# Designing an antibody Fv against YqzH

Our target is the uncharacterized protein YqzH from Bacillus subtilis.

Target sequence: MEKFVEKMLGQALRQYGRNVAIDPLSPYEKQSLKAALQERRNEEPDEDLHAHIEDIIYDYVTNQGLFS

Starting Fv, numbered sequentially along each chain: VH: EVQLLESGGGLVQPGGSLRLSCAASGFIRYKRPMSWVRQAPGKGLEWVSSINGNGDSTYYADSVKGRFTISRDNSKNTLYLQMNSLRAEDTAVYYCARRPYTTPSSKEPSYVWGQGTTVTVSS VL: QAVLTQPASLSASPGASASLTCTLRSGFNVGGYSIYWYQQKPGSPPQYLLRYLSDLLKQQGSGVPSRFSGSKDASANAGILLISGLQSEDEADYYCMINHNYRLVFGGGTKLTVL

This is the structural model for those sequences.
């Protein structure tokens, strides 16, 4: 289950130029992104998991300055 | 950028009805949940109702259940609140709110709020 | 049901810092929610200040000065709005909010007086 979520996170990050196979998520990043997923599930529990992950990764990359 | 404009407020007697509208304009890519929030004179912010993006799940504060109905017309990007059996305690400024799906160039992932429309329920 | 509690009022001197707390009822973990903060002055709608989920996932509202910042105190199960270098225009009502299961849960608001 967590490996599935991590795979989806990595796939979403690839759209923004991050390849987690050669630049893995740190433990801090994993913890933070999993907390964000829990936040989205708390807010909109019936929304699709893929939609949540796309929203989370967009929020993450824009707050980290990846495209700013 | 999405902008929200509420309308339909007014003066109504207890037991009466009003229908509020919230028109969304600007660049709208995705259906997002929308909410009504109200603020009575001199009081804090109170959540009233929410609706999911497709419009098929609705949520209500206990104080308005059975009297208020939230709906949306996504073809018009418009949110509605049908308010029936109005009471004096429903007197408030009513705001609509929407969580935007921002573009990559935007850093505003917060709720967008309208300017409000005033409902006064008085004899 | 989720409940946010804020102190009703807080006073601080110009130039000082104010720490506004927003406590989430036990049974809900503050770590699982973005805490949204709003400023409201008399006669105006609420204005978005910032959102805080974590240091990696936070957002400052457009035009909001950097002296406004968010954090959390996990041991108190609370969100925190820190306002440093207080100015007279910071005198306002401050609301926190979370979104829980499509319900926008608001705190009762804190009236900040700068004197």

Every structure and binding outcome here is a computed prediction, not a laboratory measurement.

## CDR-L1 and CDR-L2

We begin in CDR-L1 with light Ser34 to Lys, which is predicted to be tolerated. The serine hydrogen-bonds to target Glu39. The lysine makes salt bridges with target Glu39 and Asp59, but it also approaches target Arg40, and the pose shifts. Attraction and repulsion may roughly cancel, and the starting sequence remains our working design.

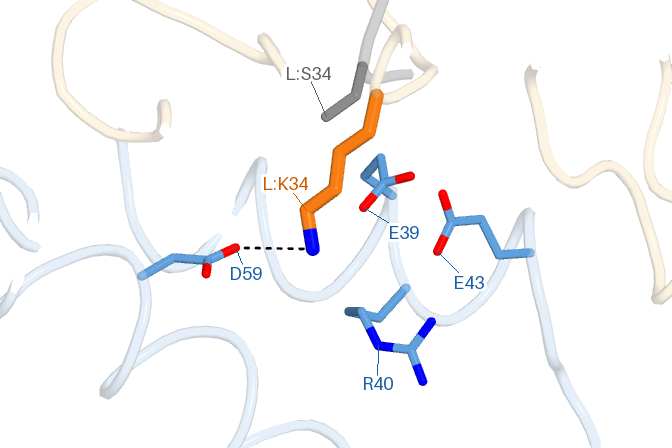
Light Ser34 to Lys, with the old side chain gray, the new one orange, and target Glu39, Arg40, Glu43 and Asp59 blue. Here and below, any dashes link polar atoms that lie close in one sampled model; a bond that most other predictions lack is treated as absent in the text.

In CDR-L2, light Leu57 to Arg is predicted to diminish binding sharply. The leucine rests against target Asp59 and Tyr60, whereas the arginine variant has no reliable placement on the target. Perhaps this spot needs nonpolar packing despite the nearby acid. We keep the leucine.

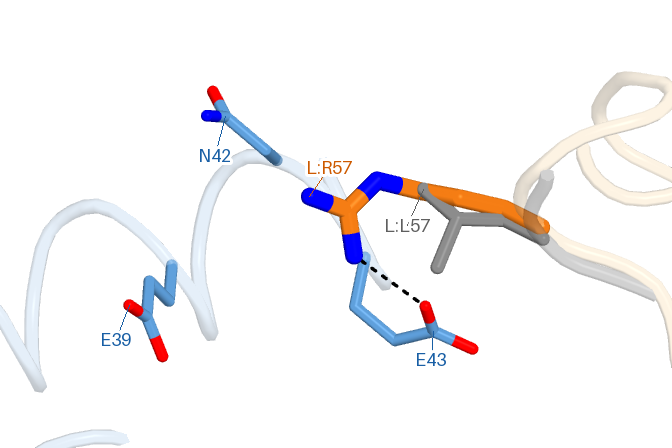
Light Leu57 to Arg, with the old binder laid onto the new pose, near target Glu39, Asn42 and Glu43.

## CDR-H3 and the surroundings of target Glu43

Now take heavy Thr102 to Arg, in CDR-H3, which is predicted to boost binding. The threonine lies against target Tyr58, and the arginine against target Asp55. Meanwhile CDR-L2 picks up contacts with target Tyr28, Ser32 and Ala35. A long, positive side chain plausibly suits this acidic helix, and the variant becomes the working design.

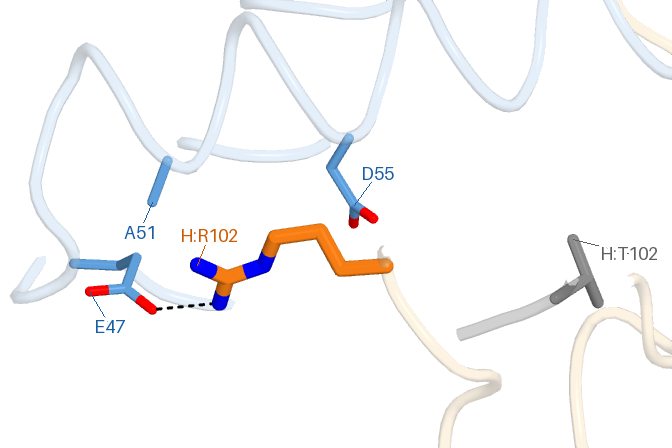
Heavy Thr102 to Arg, with the old binder laid onto the new pose, near target Glu47, Ala51 and Asp55.

Light Tyr36 to Arg, in CDR-L1, is predicted to be advantageous. The tyrosine only grazes target Glu39 and Glu43, while the arginine forms a salt bridge with Glu43. That pairing may account for the gain in this particular background, and we carry it forward.

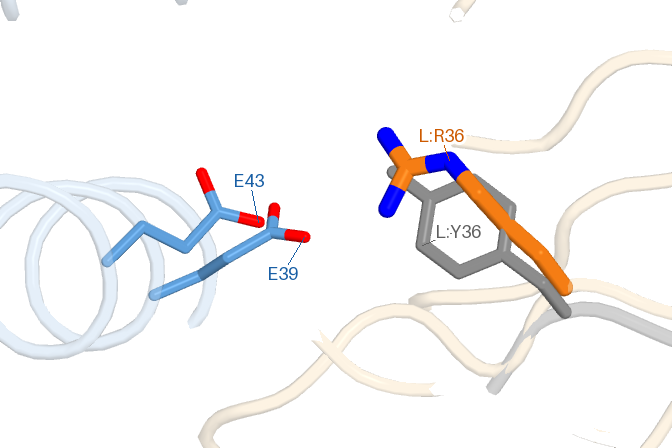
Light Tyr36 to Arg, beside target Glu39 and Glu43.

Back in CDR-H3, heavy Arg99 to Met is predicted to boost binding greatly. The arginine pairs with target Glu43, but sits close to the positive target Arg40. Methionine gives up that salt bridge and settles against target Glu44. The likely benefit is relief from repulsion, with light Arg36 already there to partner target Glu43. Methionine joins the working design.

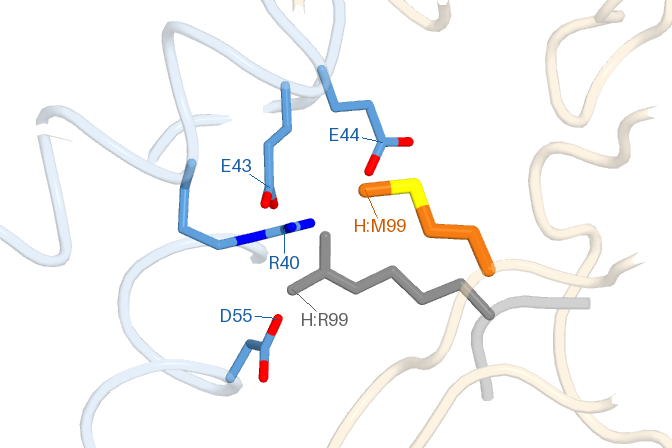
Heavy Arg99 to Met, among target Arg40, Glu43, Glu44 and Asp55.

## CDR-L2 and the heavy-chain loops

Light Lys58 to Tyr, in CDR-L2, is predicted to diminish binding, though with some doubt. Both residues hydrogen-bond to target Asn63 through their backbone, so the local contact doesn't explain the difference. The lysine stays.

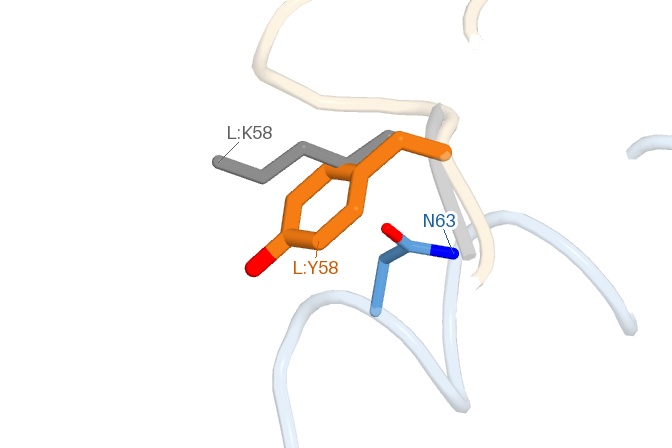
Light Lys58 to Tyr, next to target Asn63.

What about heavy Arg32 to Asn, in CDR-H1? It is predicted to be damaging. This arginine also sits near target Arg40, but it makes salt bridges with target Glu44 and Glu47, and the shorter, neutral asparagine holds no lasting contact. Here the attraction apparently outweighs the repulsion, so we retain the arginine.

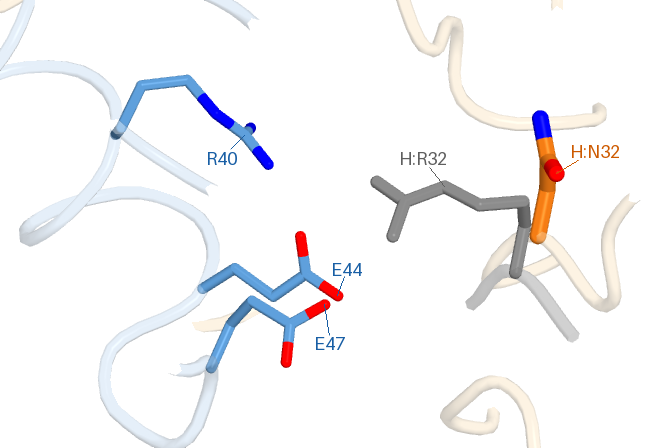
Heavy Arg32 to Asn, with target Arg40, Glu44 and Glu47.

For light Asp55 to Trp, in CDR-L2, the prediction is greatly diminished binding. The aspartate touches target Tyr28 and makes a backbone hydrogen bond to it. Tryptophan keeps the contact but loses the bond, and neighbouring light Ser54 loses its hydrogen bond to target Ser32. The bulky ring may unseat the loop, and we stay with aspartate.

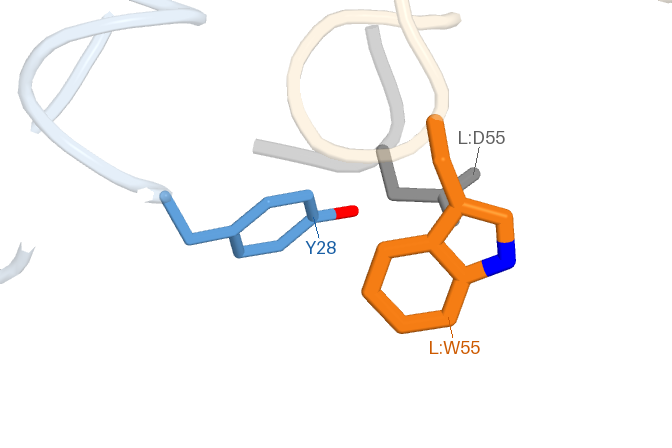
Light Asp55 to Trp, beside target Tyr28.

Heavy Arg102 to Ile is predicted to diminish binding. In the current working design, this CDR-H3 arginine forms salt bridges with target Asp55 and Asp59, although it lies near target Arg40. Isoleucine contacts target Tyr58 and Asp59 and makes a backbone hydrogen bond to target Asp55. Like the original threonine, it cannot pair with the acids, which suggests that charge matters here. Arginine remains.

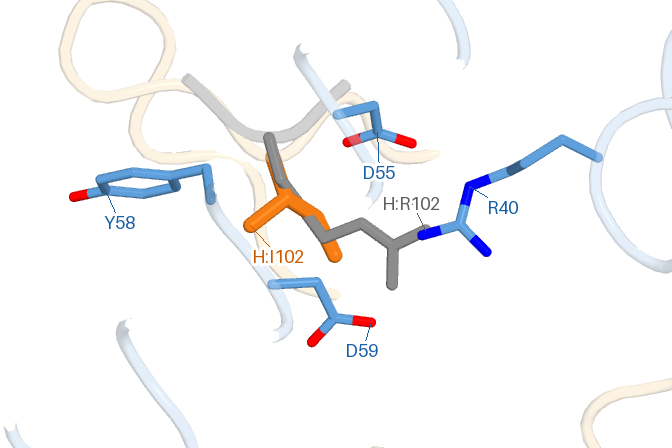
Heavy Arg102 to Ile, among target Arg40, Asp55, Tyr58 and Asp59.

## CDR-L1 and the CDR3 loops

We return to CDR-L1 with light Ser34 to Arg, which is predicted to be severely damaging. Serine offers its hydrogen bond to target Glu39, but with arginine we get no trustworthy complex to inspect. Since lysine is tolerated in the starting design, charge alone is an unlikely explanation. Arginine's larger head group, or the arginines added since, could be responsible. We keep serine.

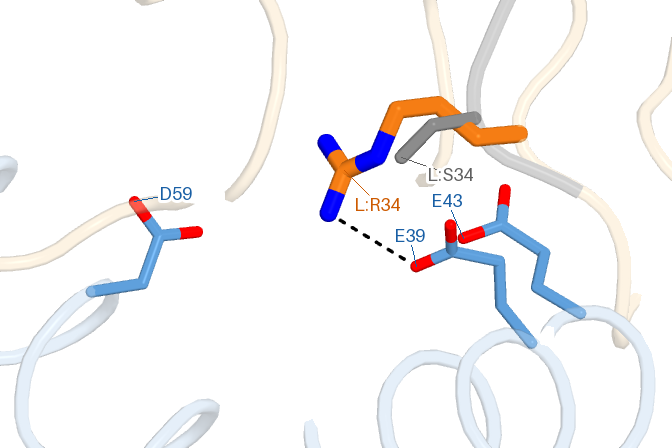
Light Ser34 to Arg, with target Glu39, Glu43 and Asp59.

Light Arg36 to Tyr, a reversal of our earlier substitution, is predicted to leave binding about the same. The salt bridge to target Glu43 disappears, and tyrosine only brushes that residue. So the arginine's advantage seems to depend on its surroundings, which now include heavy Met99. With nothing gained, the working design keeps light Arg36.

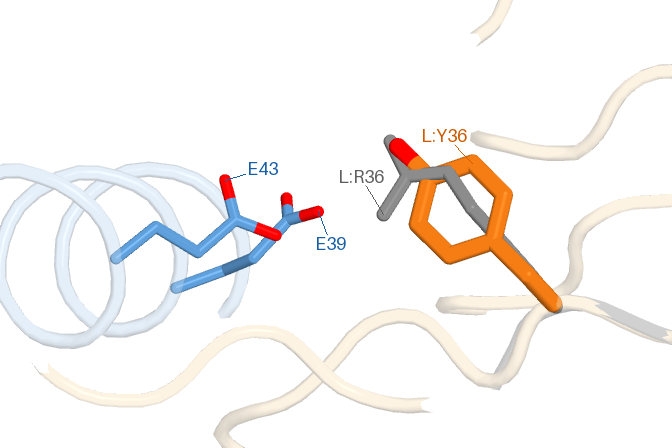
Light Arg36 to Tyr, beside target Glu39 and Glu43.

In CDR-H3, heavy Tyr101 to Arg is predicted to boost binding slightly. Both side chains touch target Ala51 and hydrogen-bond to its backbone. Tyrosine also hydrogen-bonds to target Glu54 and leans on target Asp55, whereas arginine forms salt bridges with both. Next door, heavy Arg102 gains a bridge to target Glu39. The margin may be small because tyrosine already serves this site well. We adopt the arginine.

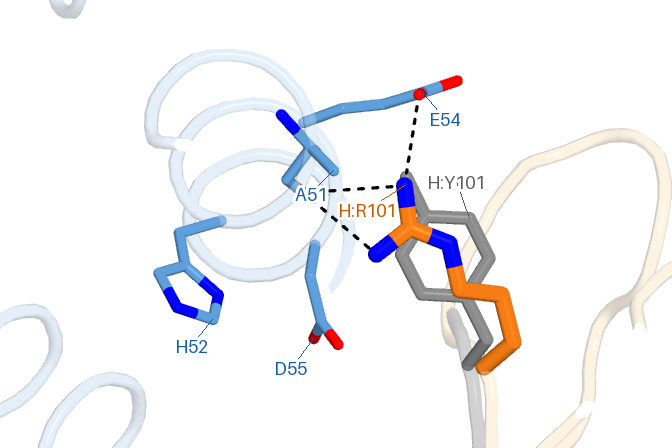
Heavy Tyr101 to Arg, against target Ala51, His52, Glu54 and Asp55.

Over in CDR-L3, light Asn99 to Arg is predicted to diminish binding steeply. Both residues lie against target Glu43, and notice that the new charge earns no salt bridge. Heavy Met99, Arg101 and Arg102 each lose a contact, suggesting that the longer side chain disturbs CDR-H3. Asparagine stays.

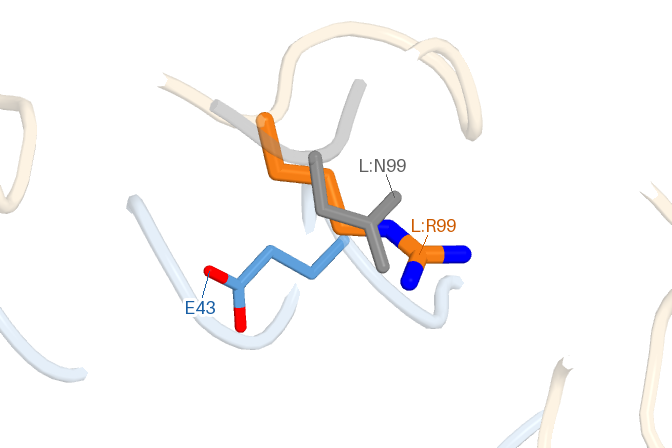
Light Asn99 to Arg, next to target Glu43.

With heavy Arg101 in place, we revisit light Arg36 to Tyr, and it is again predicted to be tolerated. This time tyrosine rests against target Glu43 and hydrogen-bonds to it, perhaps making up for the lost salt bridge. The working design is unchanged.

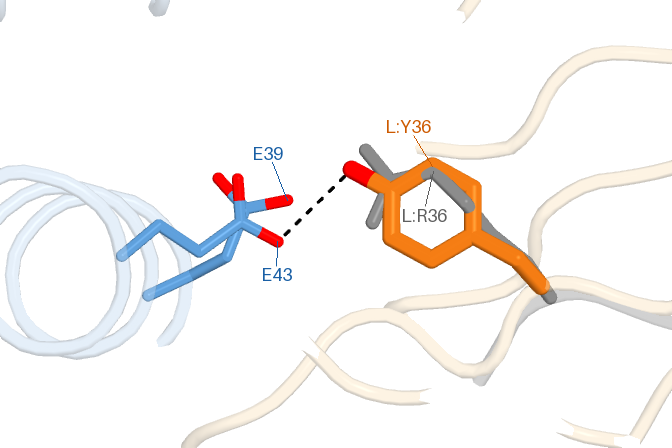
Light Arg36 to Tyr, shown with target Glu39 and Glu43.

Light Asn99 to Lys is predicted to be highly damaging. Like asparagine, lysine touches target Glu43 without forming a salt bridge, while heavy Pro33 and Met99 lose their packing against target Glu44. Both long, positive side chains therefore seem to disrupt nearby heavy-chain contacts, and we keep asparagine.

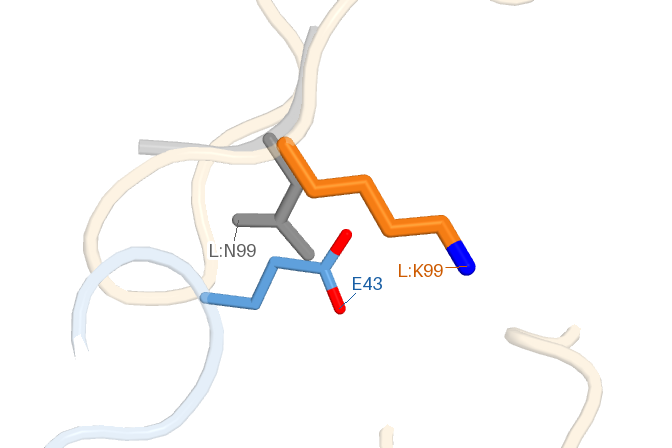
Light Asn99 to Lys, beside target Glu43.

## The whole interface

The best design carries heavy Arg99 to Met, heavy Tyr101 to Arg, heavy Thr102 to Arg and light Tyr36 to Arg. Together they are predicted to boost binding greatly over the start, and the interface is modelled with confidence.

Final sequence: VH: EVQLLESGGGLVQPGGSLRLSCAASGFIRYKRPMSWVRQAPGKGLEWVSSINGNGDSTYYADSVKGRFTISRDNSKNTLYLQMNSLRAEDTAVYYCARMPRRTPSSKEPSYVWGQGTTVTVSS VL: QAVLTQPASLSASPGASASLTCTLRSGFNVGGYSIRWYQQKPGSPPQYLLRYLSDLLKQQGSGVPSRFSGSKDASANAGILLISGLQSEDEADYYCMINHNYRLVFGGGTKLTVL

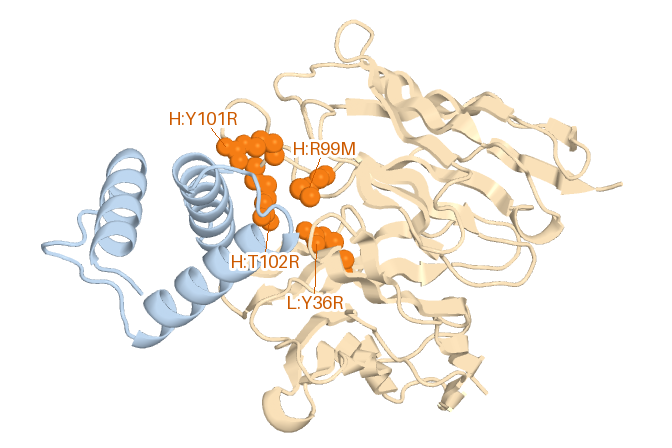
The final complex, with the target pale blue, the binder pale orange and the substituted side chains as orange spheres.

So what does YqzH want from a binder? The predictions favor positive charge where it can pair with the target's acids. That means arginine at heavy 102 for target Glu39, Asp55 and Asp59, at heavy 32 for target Glu44 and, by a small margin, at heavy 101 for target Glu54 and Asp55. At heavy 99, near target Arg40, they strongly prefer neutral methionine to arginine. Once that methionine is present, light 36 can face target Glu43 with either arginine or tyrosine.

Elsewhere on the light chain, the predictions favor keeping modestly sized residues: Ser34 for target Glu39, Asp55 for target Tyr28, Leu57 for target Asp59 and Tyr60, and Asn99 for target Glu43. They argue against arginine at light 34 or 57, arginine or lysine at light 99, tryptophan at light 55 and probably tyrosine at light 58. Even on a surface this acidic, an added positive charge is predicted to help only where the side chain also suits its neighbours.